The target is a DUF4352 domain-containing protein from Mycobacteriaceae.

Target sequence: MITKVLLPLGFITSLLSACGGGGPSESHPTLIHVGGTGGGAETKVVTAQDGEPGAVGQQVHDGDLAFVVTRVSDAGTVGDVANPALQASATGTFVVVHLEVLNLGQGMRSFLGDEQKLKDATGKEYAPDSMANILARNAEQLEPGAELGPGAQKRSVLVYDVPRGTVPKEIDLHSDYNSKGTRVVLG

Starting minibinder sequence: MSEEYRRRYERLVRELFDDPEDRERAMDIIEIIVRVAGESEPLDDGMIEKVYEFAKKKVEEFKNQ

This is the structural model for those sequences.
């Protein structure tokens, strides 16, 4: 029986995994999974401090939604590389923002791409390009629709057509049209 | 796509292109975009126009290759 004490410890370890908790340096028991590969190991992210903007790779919150901006890149085109009819070309250049969205609430929530504003280094705001968003989402086979059920996590992409030379500074992420929002510094 | 939206797009596309093959290609592009937009992209008049103009542009680009 002593040799099988490892099975009870395995059970204890499973409980710790189920709780999602980490050491004191990890601040949130329910975390967005980001880029996890290999055997289902959970990739934990650090939550931004209250009142501070987050950074790329950090979890931020607004209302019942949590967000992690996972990548910021630029492109001349977005869409299905195998099908030019399903591609959009930027007028300037596309800034492409990839993020994870988690619903921490008890009810259905919506994440609406058009509400998520990009701000550049001069303070100018940009709304996403709706057509480019749709085509990028299609090309990446992301789940359509805005709704997330309780506890659901969804990958999303936001595409902004900005003048060449624009320096992306931050993105304002909202759980709702009238929410306070939360900021993520991009660069 | 609802039948109302389909008829609106078909009217717009028919006025734009005389060639039935061009009309069919435009409608195919429109139907894919509307399906991918799903519930998160309401098809108000502004979005209908954007989808129509995108399809028009793509058919014109194909013809000029």
């Amino acid at each position: 029986m002593i040799t099988k004490v490892l099975l009870p410890l395995g059970f204890i370890t499973s409980l710790l995994s189920a709780c999602g908790g980490g050491g004191p340096s990890e601040s949130h028991p329910t975390l967005i999974h980001v880029g996890g590969t290999g055997g289902g190991a959970e990739t934990k992210v650090v939550t931004a401090q209250d009142g501070e903007p987050g950074a790329v790779g950090q979890q931020v919150h607004d209302g019942d939604l949590a967000f992690v901006v996972t990548r910021v890149s630029d492109a001349g085109t977005v869409g299905d590389v195998a099908n030019p009819a399903l591609q959009a070309s930027a007028t300037g250049t596309f800034v492409v923002v990839h993020l994870e969205v988690l619903n921490l609430g008890q009810g259905m929530r919506s994440f609406l791409g058009d509400e998520q504003k990009l701000k550049d280094a001069t303070g100018k705001e940009y709304a996403p390009d709706s057509m480019a968003n749709i085509l990028a989402r299609n090309a990446e086979q992301l789940e359509p629709g805005a709704e997330l059920g309780p506890g659901a996590q969804k990958r999303s992409v936001l595409v902004y057509d900005v003048p060449r030379g624009t320096v992306p500074k931050e993105i304002d992420l909202h759980s709702d049209y009238n929410s306070k929002g939360t900021r993520v510094v991009l660069g | 796509m609802s039948e109302e939206y389909r008829r609106r797009y078909e009217r717009l596309v028919r006025e734009l292109f005389d060639d039935p093959e061009d009309r069919e290609r435009a409608m195919d592009i429109i139907e894919i975009i509307v399906r991918v937009a799903g519930e998160s992209e309401p098809l108000d008049d502004g979005m209908i126009e954007k989808v129509y103009e995108f399809a028009k542009k793509k058919v014109e680009e194909f013809k000029n290759q």

All structures and binding changes here are computed predictions, not laboratory measurements.

## Variant 1

Under Ser40→Thr and Val51→Ile, the binder's predicted affinity rises. Ile51, on helix 3, keeps valine's contact with target Met131, and binder Ile33 now reaches target Leu135. Better hydrophobic packing may outweigh the losses: loop position 40 leaves target Gly145 and Ala146, and binder Glu41 gives up its salt bridge to target Arg137. Both substitutions enter the baseline.

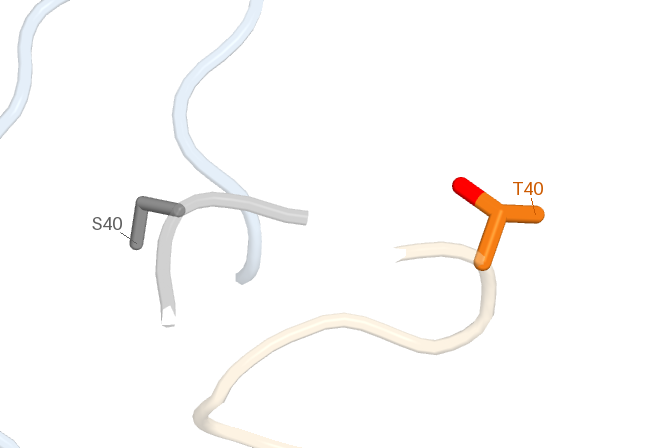
Ser40→Thr, with the old binder laid onto the new pose and no target residue near enough to draw; close-ups show old side chains gray, new ones orange and target residues blue. Here and below, any dashes link polar atoms that lie close in one sampled model; the text follows the consensus of the predictions, so the two can differ.

## Variant 2

Modelling places Arg35→Leu with Lys58→Ser below the baseline. Arg35, on helix 2, only grazes the target, and leucine makes no lasting contact. Lys58, on helix 3, hydrogen-bonds to the backbone of target Pro84 and Gln87 and rests against Ala85. Serine bonds only to Ala85's backbone, so its shorter reach is the likelier cost. Neither substitution is kept.

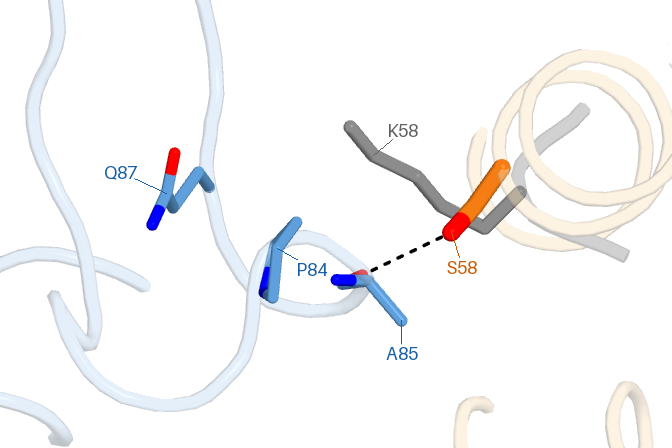
Lys58→Ser beside target Pro84, Ala85 and Gln87.

## Variant 3

Val36→His and Gly38→Ala leave the binder about as sticky toward the target in the model. His36, on helix 2, retains valine's contacts with target Ile134, Arg137 and Asn138, adding Pro144 and a backbone hydrogen bond to Arg137. Loop residue Ala38 touches nothing consistently. The gains may be offset as binder Ile33 and Ile51 lose target Leu135 and Met131, respectively. The baseline stands.

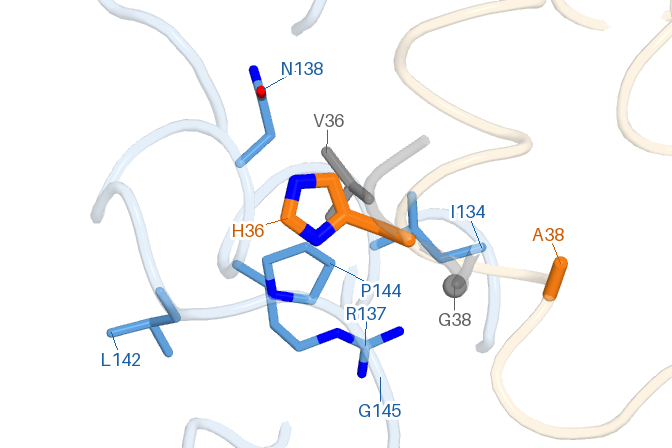
Val36→His and Gly38→Ala near target Ile134, Arg137, Asn138, Pro144 and Gly145.

## Variant 4

With Phe54→Leu and Lys58→Ala, predicted affinity falls sharply. The Phe54 ring on helix 3 spans target Met131 and Leu135, whereas leucine reaches only Met131. Alanine loses all of Lys58's contacts, and the binder shifts position. Weakening hydrophobic and polar anchors together probably explains the drop, and both substitutions are discarded.

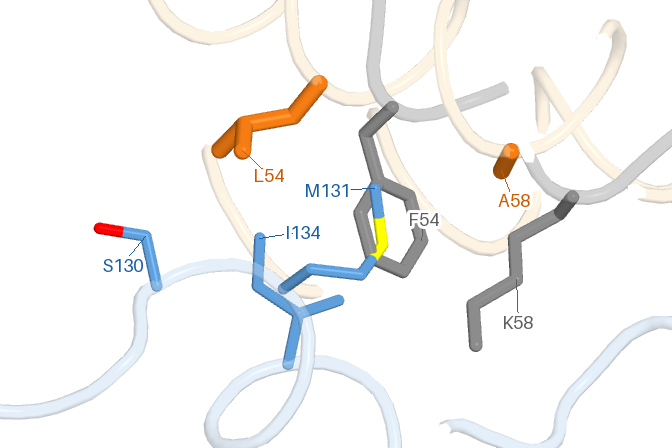
Phe54→Leu and Lys58→Ala near target Ser130, Met131 and Ile134, with the old binder laid onto the new pose.

## Variant 5

Phe54→Leu paired with Lys58→Arg ranks far below the baseline in predicted binding. The model finds no reliable placement, so there are no new contacts to read. Preserving the positive charge at 58 does not rescue this Leu54 binder, and the pair is dropped.

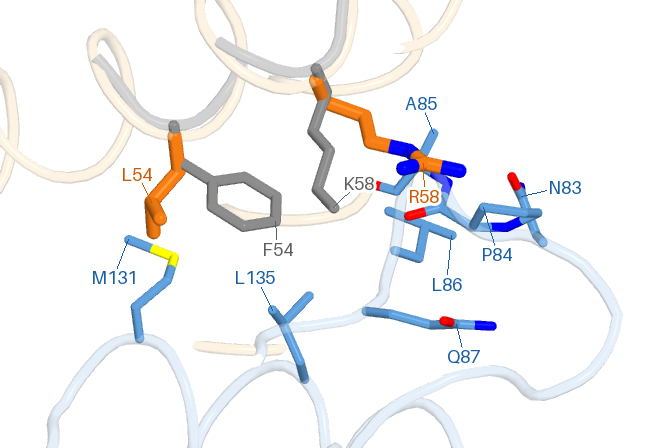
Lys58→Arg and Phe54→Leu laid onto the earlier pose, near target Pro84, Ala85, Gln87, Met131 and Leu135.

## Variant 6

Glu4→Ser and Glu49→Arg render the binder stickier in the prediction. Neither position, on helices 1 and 3 respectively, engages the target before or after, so contacts do not explain the gain. The less negative overall charge might contribute. Both substitutions carry forward.

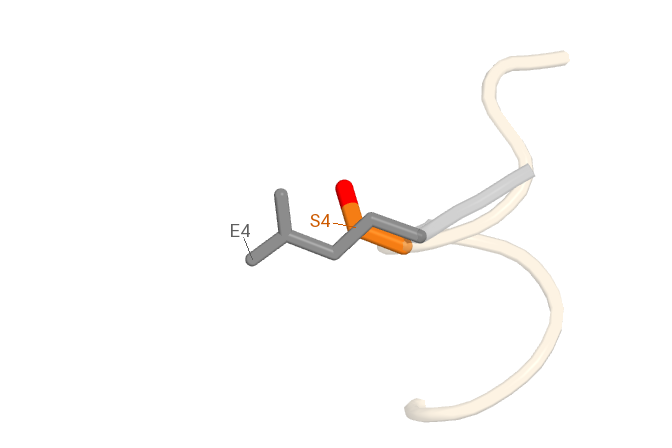
Glu4→Ser, with no target residue close enough to draw.

## Variant 7

Under Ile29→Leu and Ala37→Met, both on helix 2, expected affinity moves downward. Leu29 keeps target Ala85 and adds Leu86, while Met37 keeps target Ile134 and gains a backbone-to-backbone hydrogen bond with Gly145. However, binder Ile33 and Ile51 part from target Leu135 and Met131. The added contacts may come at the expense of that central packing. The baseline is unchanged.

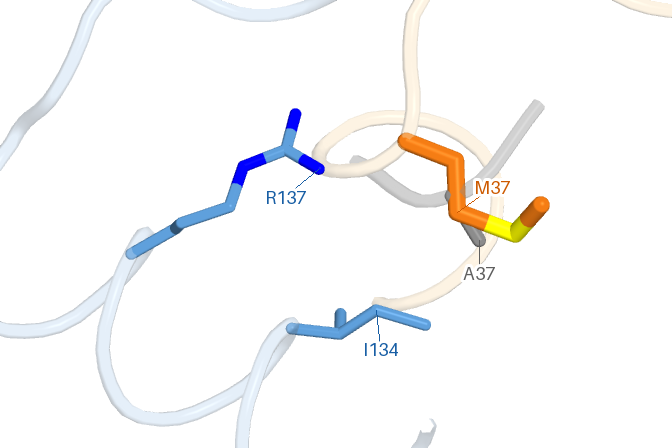
Ala37→Met beside target Ile134 and Arg137.

## Variant 8

The model puts Tyr5→Leu, Val36→Met and Ala37→Ser above the baseline. Met36 gives up target Ile134, keeps Asn138, and extends to Arg137 and Pro144, with a backbone hydrogen bond to Arg137. Ser37 touches Ile134 as alanine does, and position 5 on helix 1 stays clear of the target. The wider contact at 36 may help, though nothing isolates it. All three are adopted.

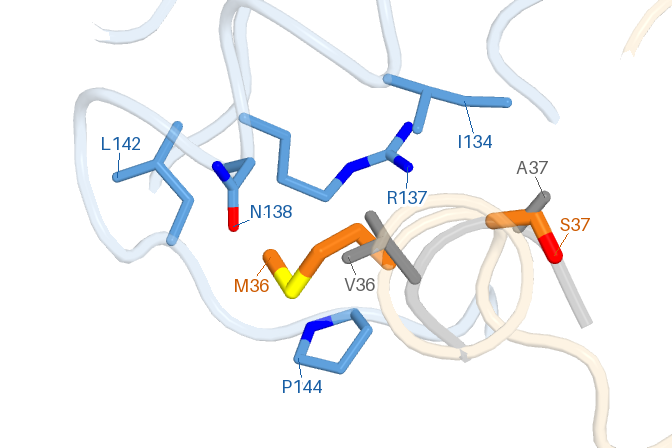
Val36→Met and Ala37→Ser near target Ile134, Arg137, Asn138 and Pro144.

## Variant 9

Ile33→Tyr and Lys58→Trp make the modelled binder much less sticky, and its docking becomes uncertain. In the baseline, Ile33 on helix 2 nestles among target Met131, Ile134 and Leu135. Tyrosine may crowd that patch, and tryptophan is unlikely to reproduce lysine's hydrogen bonds. Neither is retained.

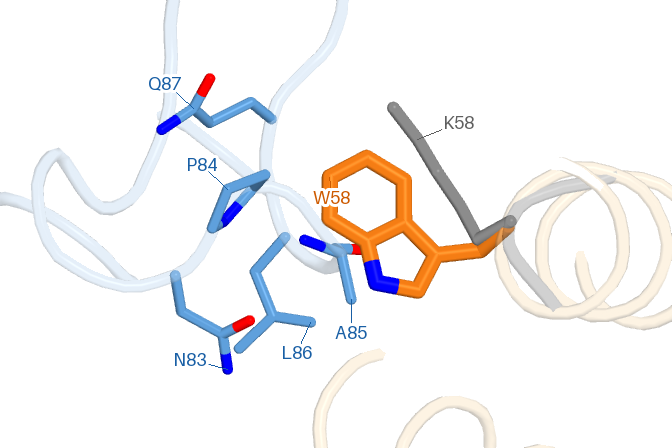
Lys58→Trp laid onto the earlier pose, beside target Asn83 through Gln87.

## Variant 10

With Ile32→Ala and Met36→Val, predicted affinity hardly moves. Ala32, on helix 2, only brushes target Leu86, where isoleucine sits snugly. Val36 keeps target Asn138 and the backbone bond to Arg137 but loses packing against Arg137 and Pro144. New hydrogen bonds, from the binder's Ser37 backbone to target Arg137 and from binder Lys50 to target Ser130, may compensate. The baseline remains.

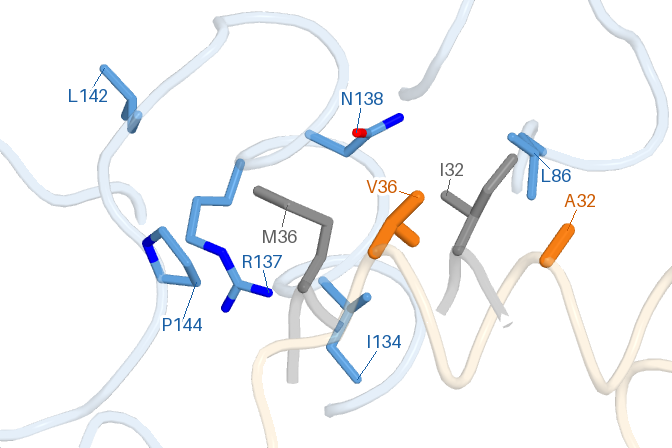
Met36→Val and Ile32→Ala near target Leu86, Ile134, Arg137, Asn138 and Pro144.

## Variant 11

Ile29→Tyr, Ile51→Gln and Lys58→Leu together fall far below the baseline in computed binding, with no dependable pose. They add bulk beside target Ala85, put a polar group against target Met131 and remove the amine that binds the target's loop backbone. Any could be responsible, and none is kept.

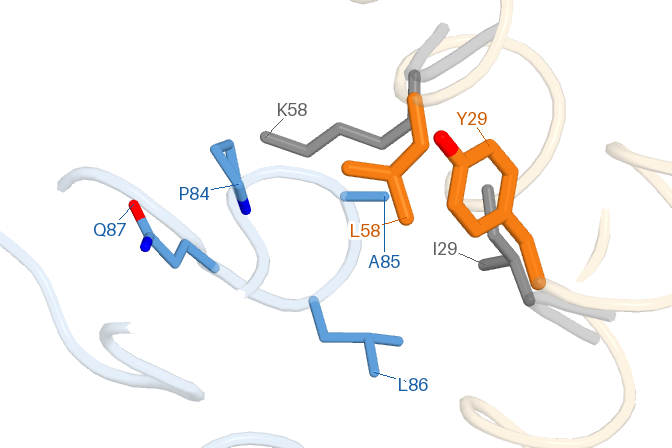
Lys58→Leu and Ile29→Tyr laid onto the earlier pose, beside target Pro84 through Gln87.

## Variant 12

Met47→Ile, Ile51→Leu and Phe54→Tyr leave the binder far less sticky in the model, which cannot settle on a placement. These helix 3 positions normally cover target Ser130, Met131 and Leu135. Each change is conservative, but reshaping all three may spoil the fit. The set is discarded without revealing which one matters.

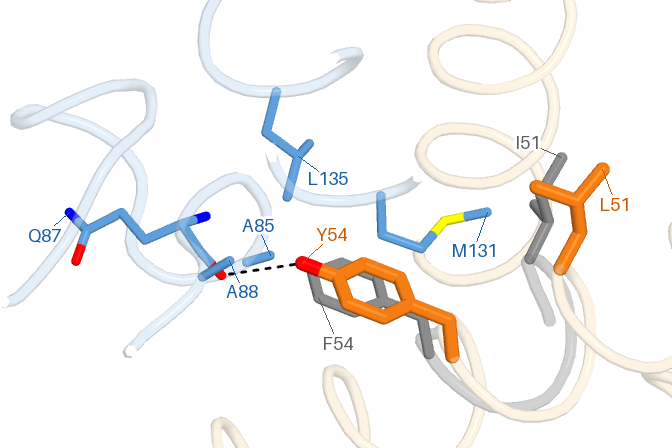
Phe54→Tyr and Ile51→Leu near target Ala85, Gln87, Met131 and Leu135.

## Variant 13

Under Ile29→Tyr, Arg35→Met and Phe54→Met, expected affinity drops steeply, and no trustworthy pose emerges. Since Arg35 is peripheral, the likelier causes are bulk beside target Ala85 or loss of the ring over target Met131 and Leu135. The baseline holds.

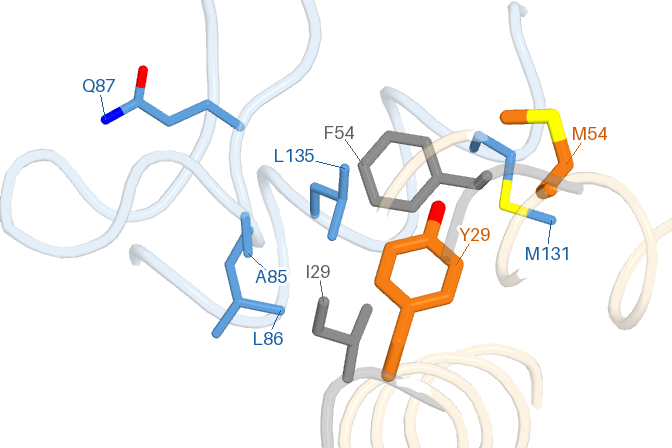
Phe54→Met and Ile29→Tyr near target Ala85, Leu86, Gln87, Met131 and Leu135.

## Variant 14

Prediction places Arg35→Tyr, Phe54→Asn and Lys58→Ser far below the baseline. Tyr35 gains packing against target Pro144. Asn54 hydrogen-bonds to the backbone of target Ala85 but abandons Met131 and Leu135, while Ser58 touches Ala85 without lysine's hydrogen bonds. The new contacts seem a poor exchange for those anchors, and none of the three carries forward.

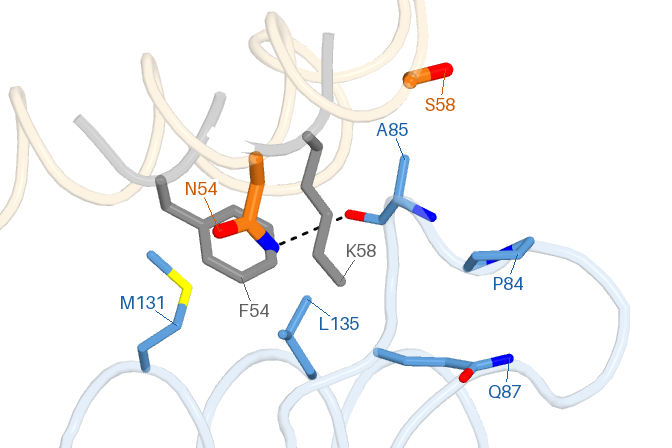
Phe54→Asn and Lys58→Ser near target Pro84, Ala85, Gln87, Met131 and Leu135.

## Variant 15

Ile29→Met and Lys58→Asn render the binder much less sticky in the prediction. Met29 preserves the contact with target Ala85, but Asn58 merely skims it and loses the bonds to target Pro84 and Gln87. Binder Ile32 also leaves target Leu86. Asparagine is polar but probably too short to stand in for lysine. Both are dropped.

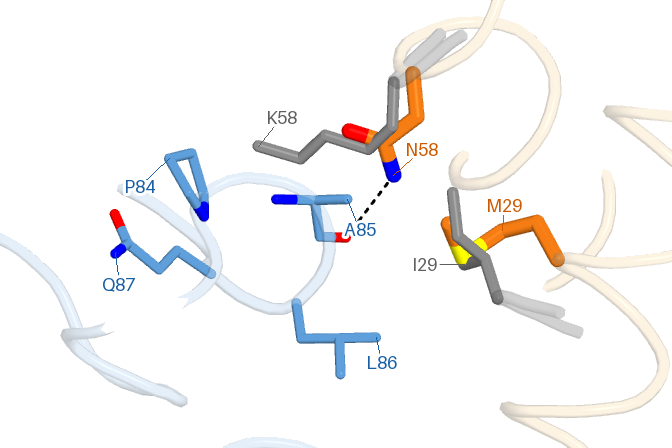
Lys58→Asn and Ile29→Met beside target Pro84 through Gln87.

## Variant 16

With Ile32→Met, Met36→Tyr and Phe54→Arg, computed affinity declines sharply. Met32 keeps target Leu86, and Tyr36 adds target Gln141 to methionine's contacts. Arg54 hydrogen-bonds to the backbone of target Ala85 and Gln87 but leaves Met131 and Leu135, and binder Lys58 loses its bond to Gln87. Polar contacts at 54 apparently cannot replace hydrophobic cover. The baseline stays.

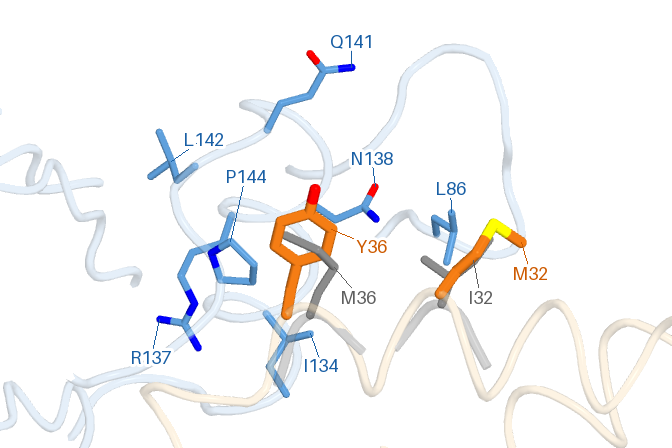
Met36→Tyr and Ile32→Met near target Leu86, Arg137, Asn138, Gln141 and Pro144.

## Variant 17

Met36→Ile with Phe54→Tyr ranks above the baseline in predicted binding. Ile36 trades packing against target Arg137 and Pro144 for Ile134, keeping Asn138 and the backbone bond to Arg137. Tyr54 preserves the ring's contacts with target Met131 and Leu135 while hydrogen-bonding to the backbone of Ala85 and Gln87. Binder Ser37 and Lys50 also gain hydrogen bonds, though Ile33 loses target Ile134.

Tyrosine plausibly helps by supplying both packing and polarity, although its effect is not isolated. Its presence here suggests that variant 12 suffers from the changes at 47 and 51, or from the combination. Both substitutions are kept.

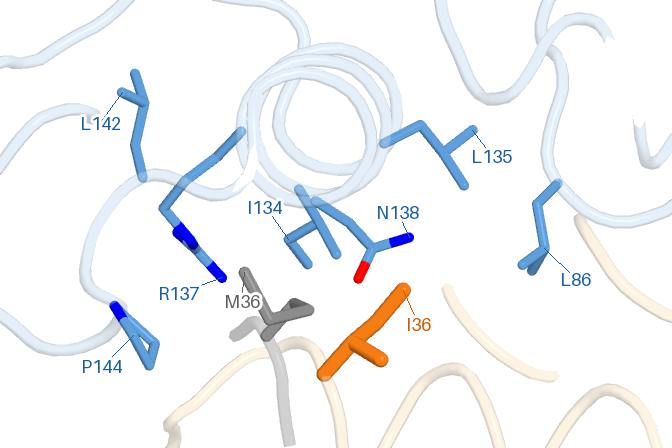
Met36→Ile near target Ile134, Arg137, Asn138 and Pro144.

## The resulting design

Variant 17 is the best overall, with a confidently modelled interface and predicted binding far above the start. It carries Glu4→Ser, Tyr5→Leu, Val36→Ile, Ala37→Ser, Ser40→Thr, Glu49→Arg, Val51→Ile and Phe54→Tyr.

Final sequence: MSESLRRRYERLVRELFDDPEDRERAMDIIEIIVRISGETEPLDDGMIRKIYEYAKKKVEEFKNQ

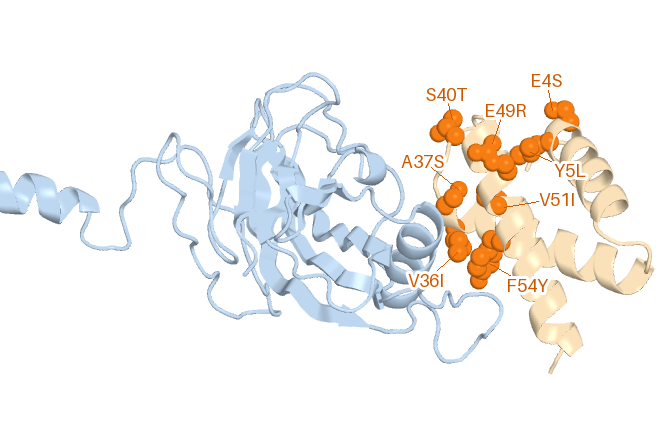
The final complex, with the target pale blue, the binder pale orange and side chains that differ from the start as orange spheres.

## What the target wants

The predictions favor a binder that covers the target's helical patch at Met131, Ile134 and Leu135 while gripping the backbone of its Pro84–Gln87 loop. An aromatic ring at binder position 54 serves the patch, and tyrosine also reaches the loop. Lysine is favored at 58: every variant replacing it fares worse, even with arginine, although each carries other changes.

Around these anchors, the models favor isoleucines at binder positions 29, 32, 36 and 51, facing target Ala85, Leu86, Ile134 and Met131, respectively. Positions 32 and 36 appear the more forgiving. Backbone hydrogen bonds from binder Ile36 and Ser37 hold target Arg137, binder Lys50 bonds to target Ser130, and binder Phe62 rests on target Pro84 and Ala85.

The predictions argue against losing the ring at 54, replacing Lys58 or reshaping helix 3's contact face all at once. Tyrosine at 29 or 33 is also suspect, though neither is tested alone. Extra contacts at the rim do not appear to repay the loss of central packing or the hold on the target's loop.